Side-chain substitutions in a nanobody modelled against a Granulosicoccus thioredoxin-like protein

The target is a thioredoxin-like fold domain-containing protein from Granulosicoccus.

Target sequence: MLPELILYFREGCHLCEDMEQLLGELLEPDTFHLTRVDIDEDPVLRERYNVRVPVLSLVRLSQNRGSETGAHLEPIAVRSIADLPSDDEQIVLSEHFLDLEAVREALASYNRKLLAACTSPAE

Starting nanobody, numbered sequentially along the chain: QVQLQESGGGLVQAGGSLRLSCAASGSISSINLMGWYRQAPGKEREQVAGITPSGVTGYADSVKGRFTISRDNDTVYLQMNSLKPEDTAVYYCAAYRLPRDLLLPLEIYWGQGTQVTVSS

Co-folded model of the target and the binder:
Amino acid sequence: MLPELILYFREGCHLCEDMEQLLGELLEPDTFHLTRVDIDEDPVLRERYNVRVPVLSLVRLSQNRGSETGAHLEPIAVRSIADLPSDDEQIVLSEHFLDLEAVREALASYNRKLLAACTSPAE
Amino acid sequence: QVQLQESGGGLVQAGGSLRLSCAASGSISSINLMGWYRQAPGKEREQVAGITPSGVTGYADSVKGRFTISRDNDTVYLQMNSLKPEDTAVYYCAAYRLPRDLLLPLEIYWGQGTQVTVSS
Repeated sequence: MLPELILYFREGCHLCEDMEQLLGELLEPDTFHLTRVDIDEDPVLRERYNVRVPVLSLVRLSQNRGSETGAHLEPIAVRSIADLPSDDEQIVLSEHFLDLEAVREALASYNRKLLAACTSPAE
Repeated sequence: QVQLQESGGGLVQAGGSLRLSCAASGSISSINLMGWYRQAPGKEREQVAGITPSGVTGYADSVKGRFTISRDNDTVYLQMNSLKPEDTAVYYCAAYRLPRDLLLPLEIYWGQGTQVTVSS
């Protein structure tokens, strides 16, 4: 189960292109999924992210998404703008320039939480 | 176990250019990213530019179009053009070793810094 990263971007944004390229170079491709969200496709996203792009966020593992025992932690699948996580369901990791230290720490914390759920005593 | 030696700082008039160099030595075979940071008096250290071994680059918005990062073997360069007084800072070279295992902390190596002063 791979962590889901969301890159909020705008067409023609050089900083957005830089961030995506660095992600591909500096992180192993099999350690995360990347969802790219064009903020200009939704007026609410445009208002929220207009001058902030690129924004890179991590979709949280959520026990409140119907996990009954804590053994079924799963990321939110993001396939369209309608499926985007709310502010409580994601963590902003970087804005404008890739903060590699923050991204790696967040992915490591995500994986530790997932591992702990798998090794928890069965209830 | 990684040493970084910076050079090329100095005093320059606004609109001028400088070229910083950072030579890496030691256990450098697994370095995944090298780059430049800067810190002006009373401000937090900020990223300026970075480059990967394959040549993928990234720049802070404040320097894009004016600064160019490049690499020749174990030496990384920062060409700074159209310098402004707000570029005045100590510039630090940084190198990152990224363990494949995300549970292991990344390692960051720092140079001692080189002063860049841009007079108006």

All structures and changes in binding described here come from computational prediction, not from measurement.

The first mutant, V56L, lengthens a CDR2 valine that rests against Gln21, Leu22 and Glu25 of the target. It is predicted to be a severely compromised binder, and the starting design remains the incumbent. No reliable placement on the target is found. Leucine is still hydrophobic, so its extra reach or different branching may be what this site cannot accept.

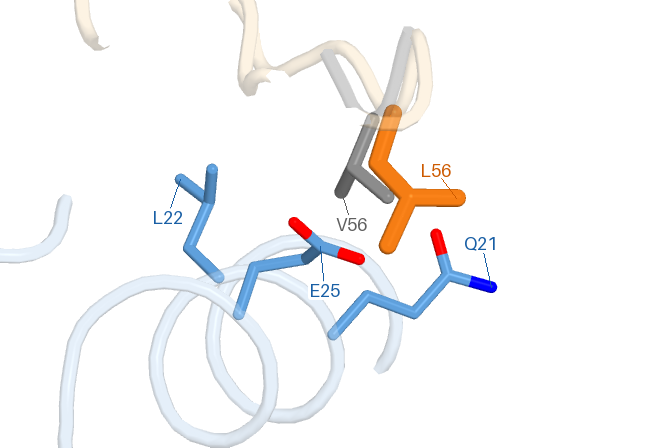
V56L, laid onto the earlier design's pose near target Gln21, Leu22 and Glu25, with the old side chain gray, the new one orange and target residues blue. Here and below, any dashes link polar atoms that lie close in one sampled model; the text goes by what most predictions agree on, which may be fewer bonds.

L98W replaces the binder's Leu98, a CDR3 residue in contact with target Leu26 and Leu100. The computed outcome is a large loss of binding, and the substitution is discarded. The complex cannot be modelled with confidence, plausibly because the broad, rigid indole does not fit where a leucine met two other leucines.

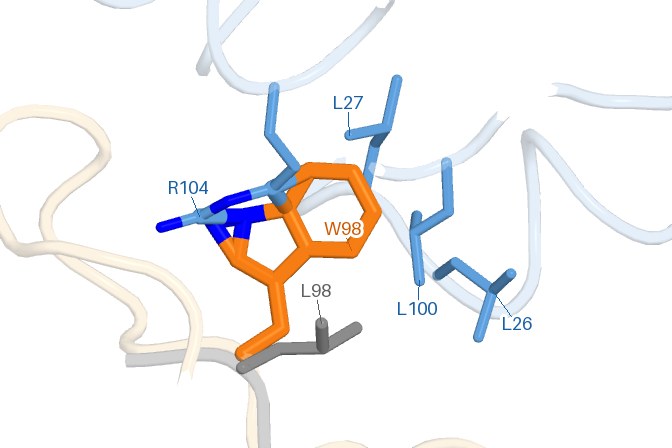
L98W with target Leu26, Leu27, Leu100 and Arg104.

Y59I removes a CDR2 aromatic ring that only grazes target Leu15, Asp18 and Phe97. Following this substitution, the complex shows essentially unchanged predicted binding, so the incumbent stands. Isoleucine stays in marginal contact with Leu15 and Phe97, which suggests that neither the ring nor its hydroxyl contributes much.

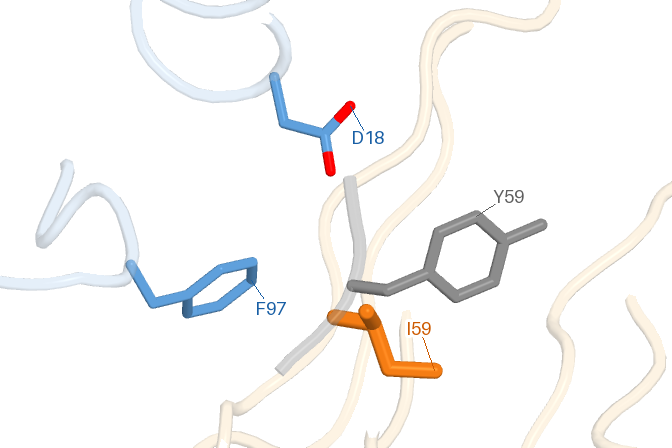
Y59I with target Asp18 and Phe97.

S54T adds a methyl group to the CDR2 serine that hydrogen-bonds to target Glu25. This mutant is predicted to be equivalent to the incumbent and is not adopted. Threonine makes the same hydrogen bond, and the added methyl appears neither to help nor to interfere.

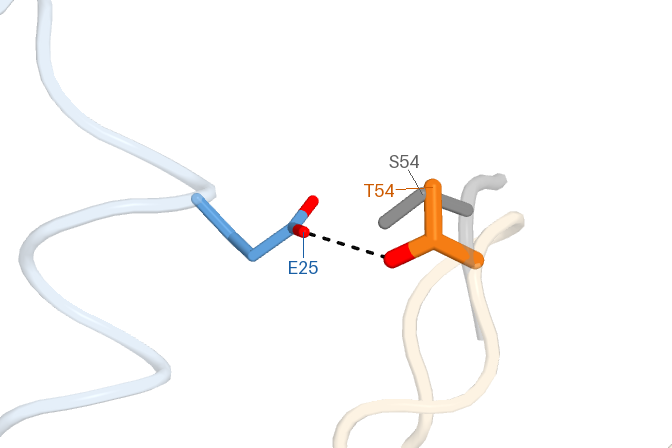
S54T with target Glu25.

L102G strips the side chain from a CDR3 leucine lying against target Thr31, Arg104 and Leu107. The predicted result is a steep loss of binding, and leucine is retained. The mutant has no dependable bound arrangement. Glycine offers nothing to Leu107 or the aliphatic stem of Arg104, and it may also leave the loop too flexible.

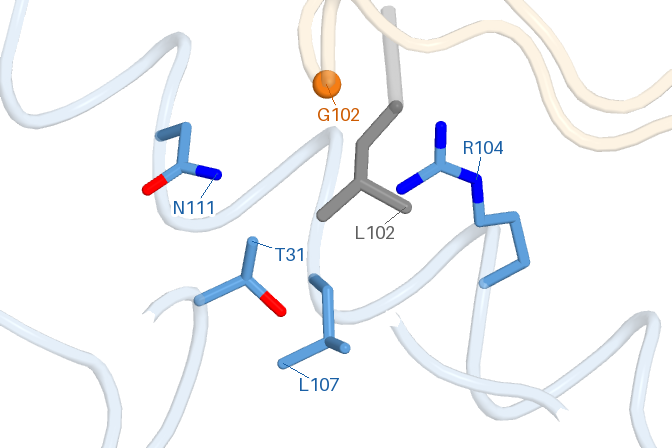
L102G with target Thr31, Arg104, Leu107 and Asn111.

S54G removes the hydroxyl through which binder Ser54 engages target Glu25. After this change the modelled complex shows greatly impaired binding, and the incumbent is unchanged. Its geometry is too uncertain for contacts to be assigned. Since threonine is tolerated, the likeliest explanation is loss of the hydrogen bond to the carboxylate, although a looser backbone could contribute.

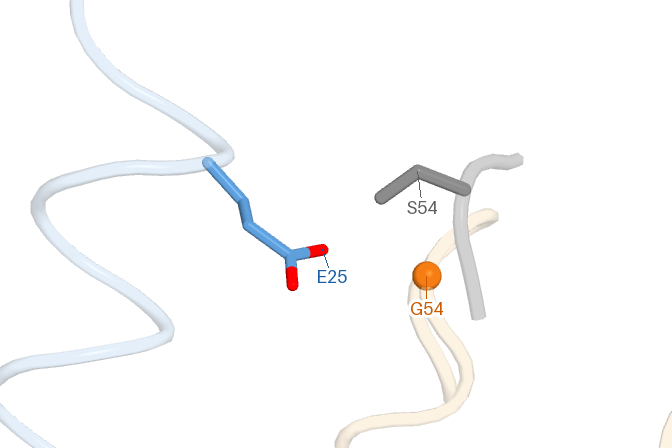
S54G with target Glu25.

G50D introduces a carboxylate at a CDR2 glycine that has only slight contact with target Phe97. The mutant is expected to be a far poorer binder and is set aside. No trustworthy complex emerges. Aspartate probably brings both bulk and a poorly solvated charge into a confined space beside the hydrophobic ring.

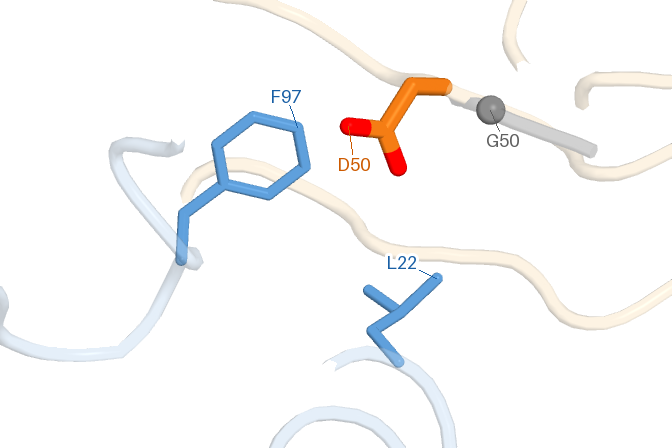
G50D with target Leu22 and Phe97.

T52L exchanges a CDR2 threonine that hydrogen-bonds to target Glu25 and sits against both Glu25 and Leu26. The computed outcome is a large drop in binding, so threonine stays. The mutant's position on the target is unresolved. Leucine cannot donate a side-chain hydrogen bond and is also larger, and either difference could be responsible.

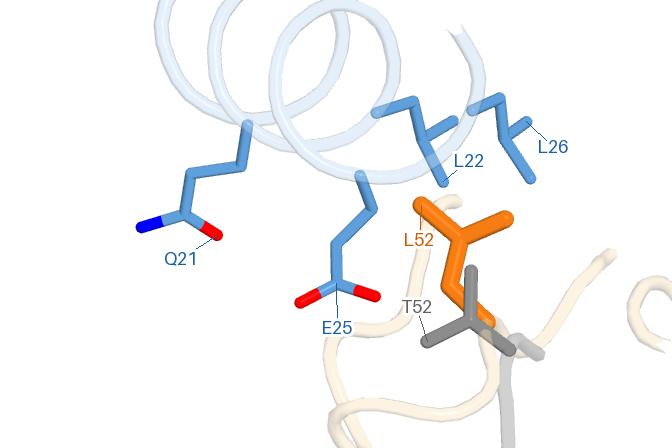
T52L, laid onto the earlier design's pose, with target Gln21, Leu22, Glu25 and Leu26.

D101K reverses the charge of a CDR3 aspartate at the fringe of target Arg104. Following the reversal, predicted binding is severely impaired, and the mutant is dropped. There is no credible model of the complex, and so slight an original contact does not explain the effect. Repulsion from Arg104 or an altered CDR3 conformation is possible.

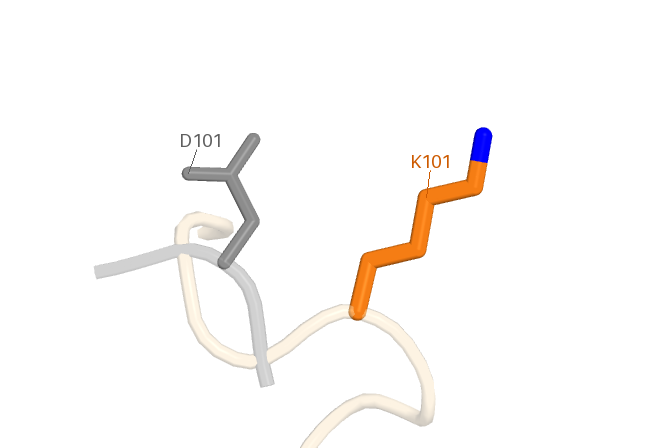
D101K, laid onto the earlier design's pose, with no target residue close enough to be drawn.

L106D places an acid where a CDR3 leucine lies along target Glu101 and Arg104. This mutant is predicted to be a much weaker binder than the incumbent, which is kept. Its binding mode cannot be established. Although both target residues are charged, leucine probably uses their nonpolar stems, whereas aspartate would give up that packing and bring a like charge near Glu101.

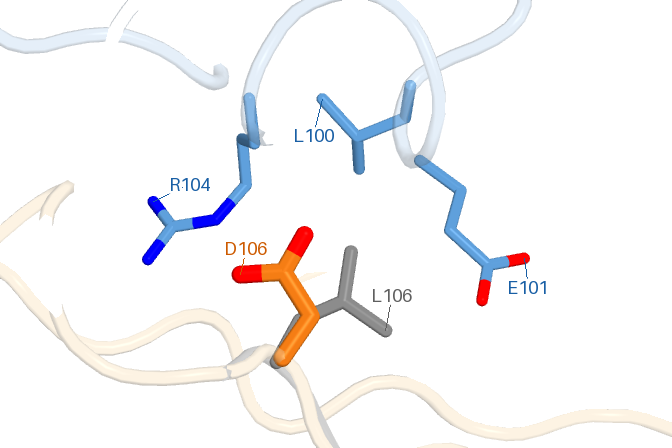
L106D, laid onto the earlier design's pose, with target Leu100, Glu101 and Arg104.

T57L enlarges a CDR2 threonine that just brushes target Asp18 and Leu22. The modelled outcome is a large loss of binding, and the substitution goes no further. The prediction settles on no convincing complex. The original contacts offer little explanation, though leucine may crowd the interface or disturb the shape of CDR2.

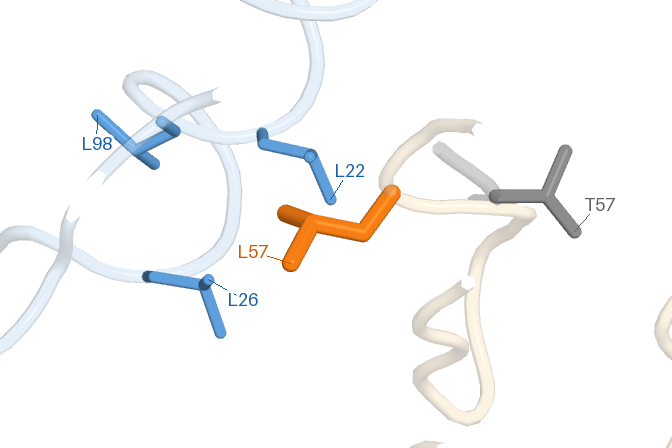
T57L, laid onto the earlier design's pose, with target Leu22, Leu26 and Leu98.

L102I moves the branch point of the CDR3 side chain that contacts target Thr31, Arg104 and Leu107. With this substitution the complex shows improved predicted binding, and the mutant becomes the incumbent. Ile102 keeps Arg104 and Leu107 but no longer packs against Thr31, while binder Tyr96 gains contact with target Glu101. Taken with the glycine result, this suggests that the position needs hydrophobic bulk and that a β-branched shape seats the loop better.

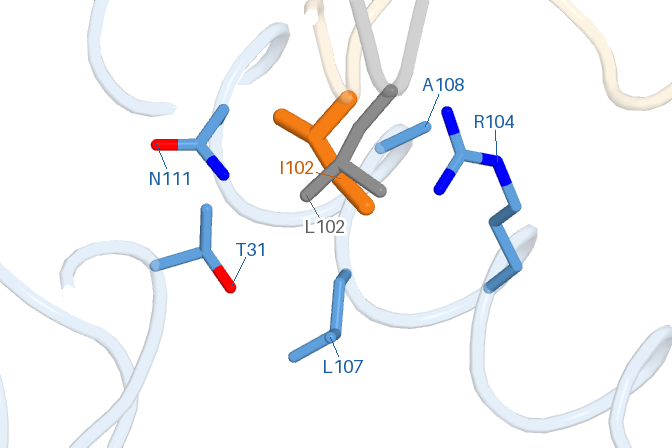
L102I with target Thr31, Arg104, Leu107, Ala108 and Asn111.

L33Y, made on the L102I background, puts an aromatic ring in place of a CDR1 leucine that meets target Leu26. The mutant is predicted to be an improved binder, and L33Y+L102I is the new incumbent. Tyr33 retains Leu26 and extends to target Leu100, so it may cover this hydrophobic patch more fully. The gain comes despite the loss of two contacts elsewhere, binder Tyr96 with target Glu101 and binder Leu98 with target Arg104.

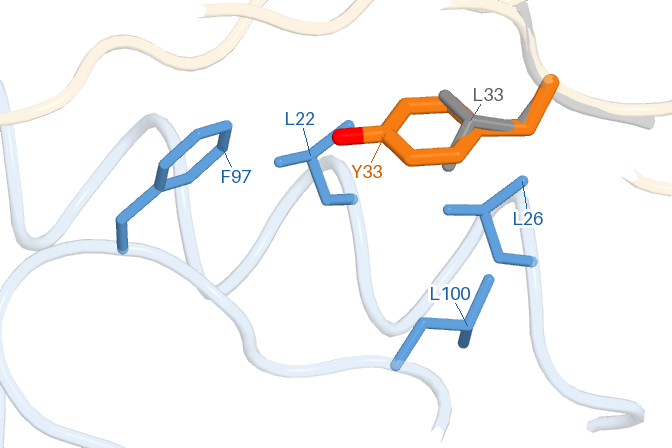
L33Y with target Leu22, Leu26, Phe97 and Leu100.

Y59F deletes the hydroxyl of binder Tyr59, which in the incumbent lightly contacts target Leu15 and Phe97. The computed outcome is no real change in binding, and tyrosine is kept. Phenylalanine skims those two residues and Asp18. As with isoleucine, the result points to a peripheral position with little preference among these side chains.

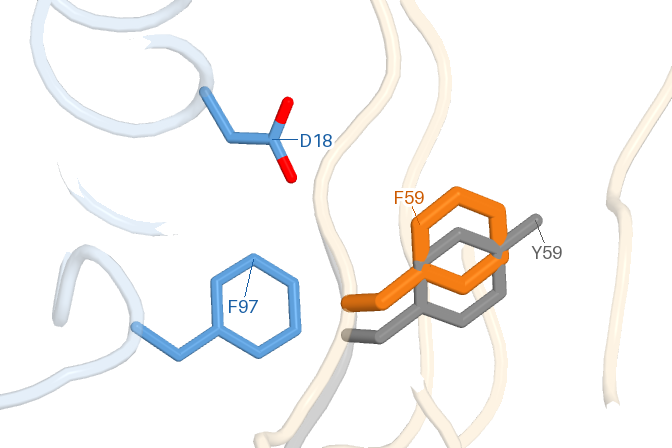
Y59F with target Asp18 and Phe97.

S54Y replaces binder Ser54, a hydrogen-bond donor to target Glu25, with a much larger hydroxyl-bearing residue. The complex then shows impaired predicted binding, though less drastically than with glycine, and the incumbent holds. Tyr54 lies against Glu25 without hydrogen-bonding to it. The position apparently needs a hydroxyl close to the backbone, as in serine or threonine, and contact from a ring does not make up for it.

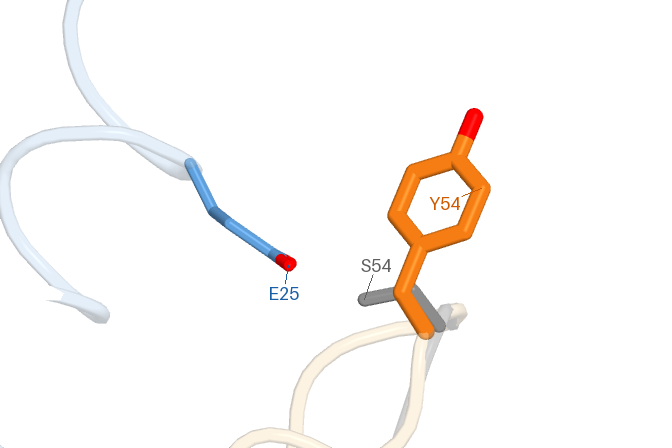
S54Y with target Glu25.

G58Q adds a side chain to a CDR2 glycine that scarcely reaches target Leu22 and Phe97. The mutant is expected to be a better binder, making L33Y+G58Q+L102I the incumbent. Gln58 nestles against target Leu22, Phe97 and Leu98 and hydrogen-bonds to the backbone of that Leu98. Glutamine probably suits the site because its methylene groups fill space among hydrophobic residues while its amide finds a polar partner. Elsewhere, binder Asp61 gains a hydrogen bond to target His96. Binder Tyr33 loses contact with target Leu100, binder Val56 loses contact with target Glu25, and the salt bridge from binder Lys64 to target Asp18 disappears.

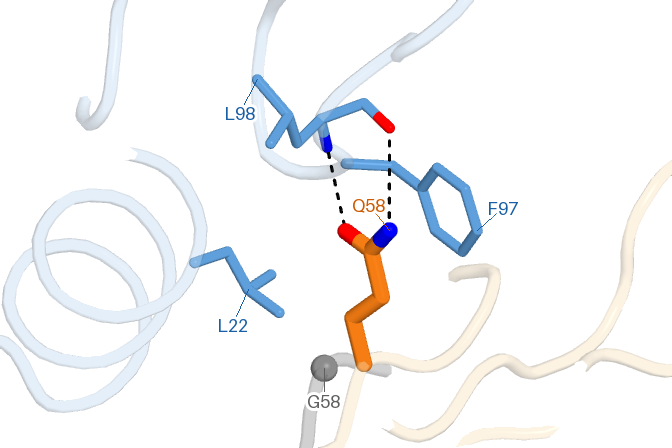
G58Q with target Leu22, Phe97 and Leu98.

L98I substitutes an isomer for the binder's Leu98, which contacts target Leu26 and Leu100. The predicted outcome is no appreciable change in binding, so the incumbent is retained. Isoleucine preserves both contacts and adds target Arg104 without evident benefit. Set beside the tryptophan result, this implies that size matters more than branching here.

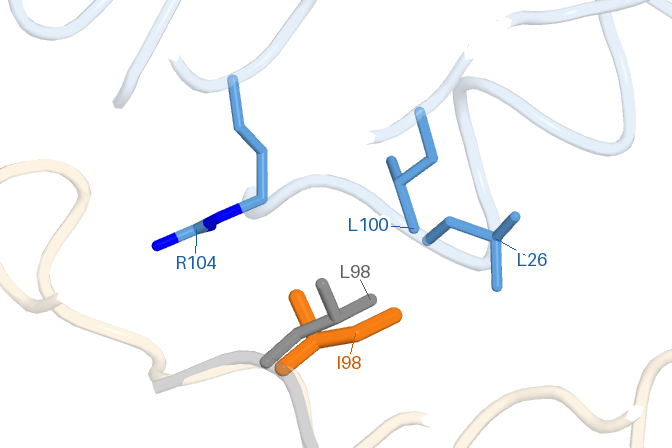
L98I with target Leu26, Leu100 and Arg104.

The best design overall is L33Y+G58Q+L102I. It is predicted to bind far better than the starting nanobody, although its modelled interface carries only moderate confidence.

Final sequence: QVQLQESGGGLVQAGGSLRLSCAASGSISSINYMGWYRQAPGKEREQVAGITPSGVTQYADSVKGRFTISRDNDTVYLQMNSLKPEDTAVYYCAAYRLPRDILLPLEIYWGQGTQVTVSS

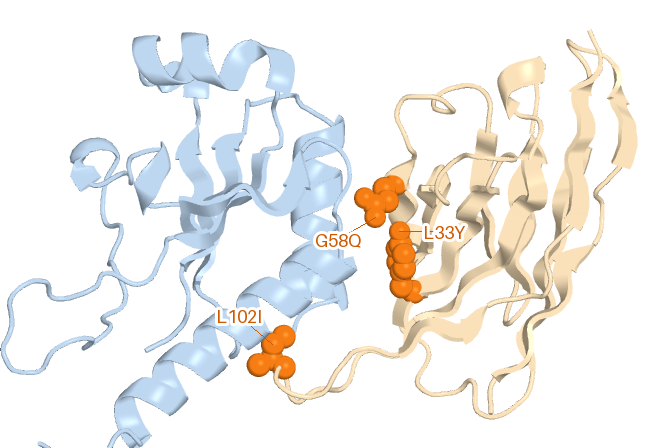
The whole final complex, with the target pale blue, the binder pale orange and the side chains that differ from the start as orange spheres.

The predictions favor a binder that covers the target's hydrophobic surface at Leu22, Leu26, Phe97, Leu98 and Leu100 while satisfying the polar groups around it. On the binder, this means tyrosine at 33 and leucine or isoleucine at 98 against target Leu26, with glutamine at 58 to combine packing with a hydrogen bond to the target backbone. Target Glu25 is best served by short hydroxyl-bearing side chains, threonine at binder position 52 and serine or threonine at 54, with the compact Val56 nearby.

Along the target helix bearing Glu101, Arg104 and Leu107, the predictions favor aliphatic side chains from CDR3, particularly Ile102 and Leu106. In the final model, target Arg104 also hydrogen-bonds to the backbone of binder Pro99, Asp101 and Leu104, which argues for preserving the shape of this loop. Binder position 59 is permissive, accepting tyrosine, phenylalanine or isoleucine.

The substitutions to avoid in the binder, by the same predictions, are leucine at 52, 56 or 57, tryptophan at 98, tyrosine at 54, and glycine at 54 or 102. Aspartate at 50 or 106 and lysine at 101 are also disfavored. Light contact is no guarantee that a position is free to change, since added bulk is predicted to help at 58 but to be very costly at 50 and 57.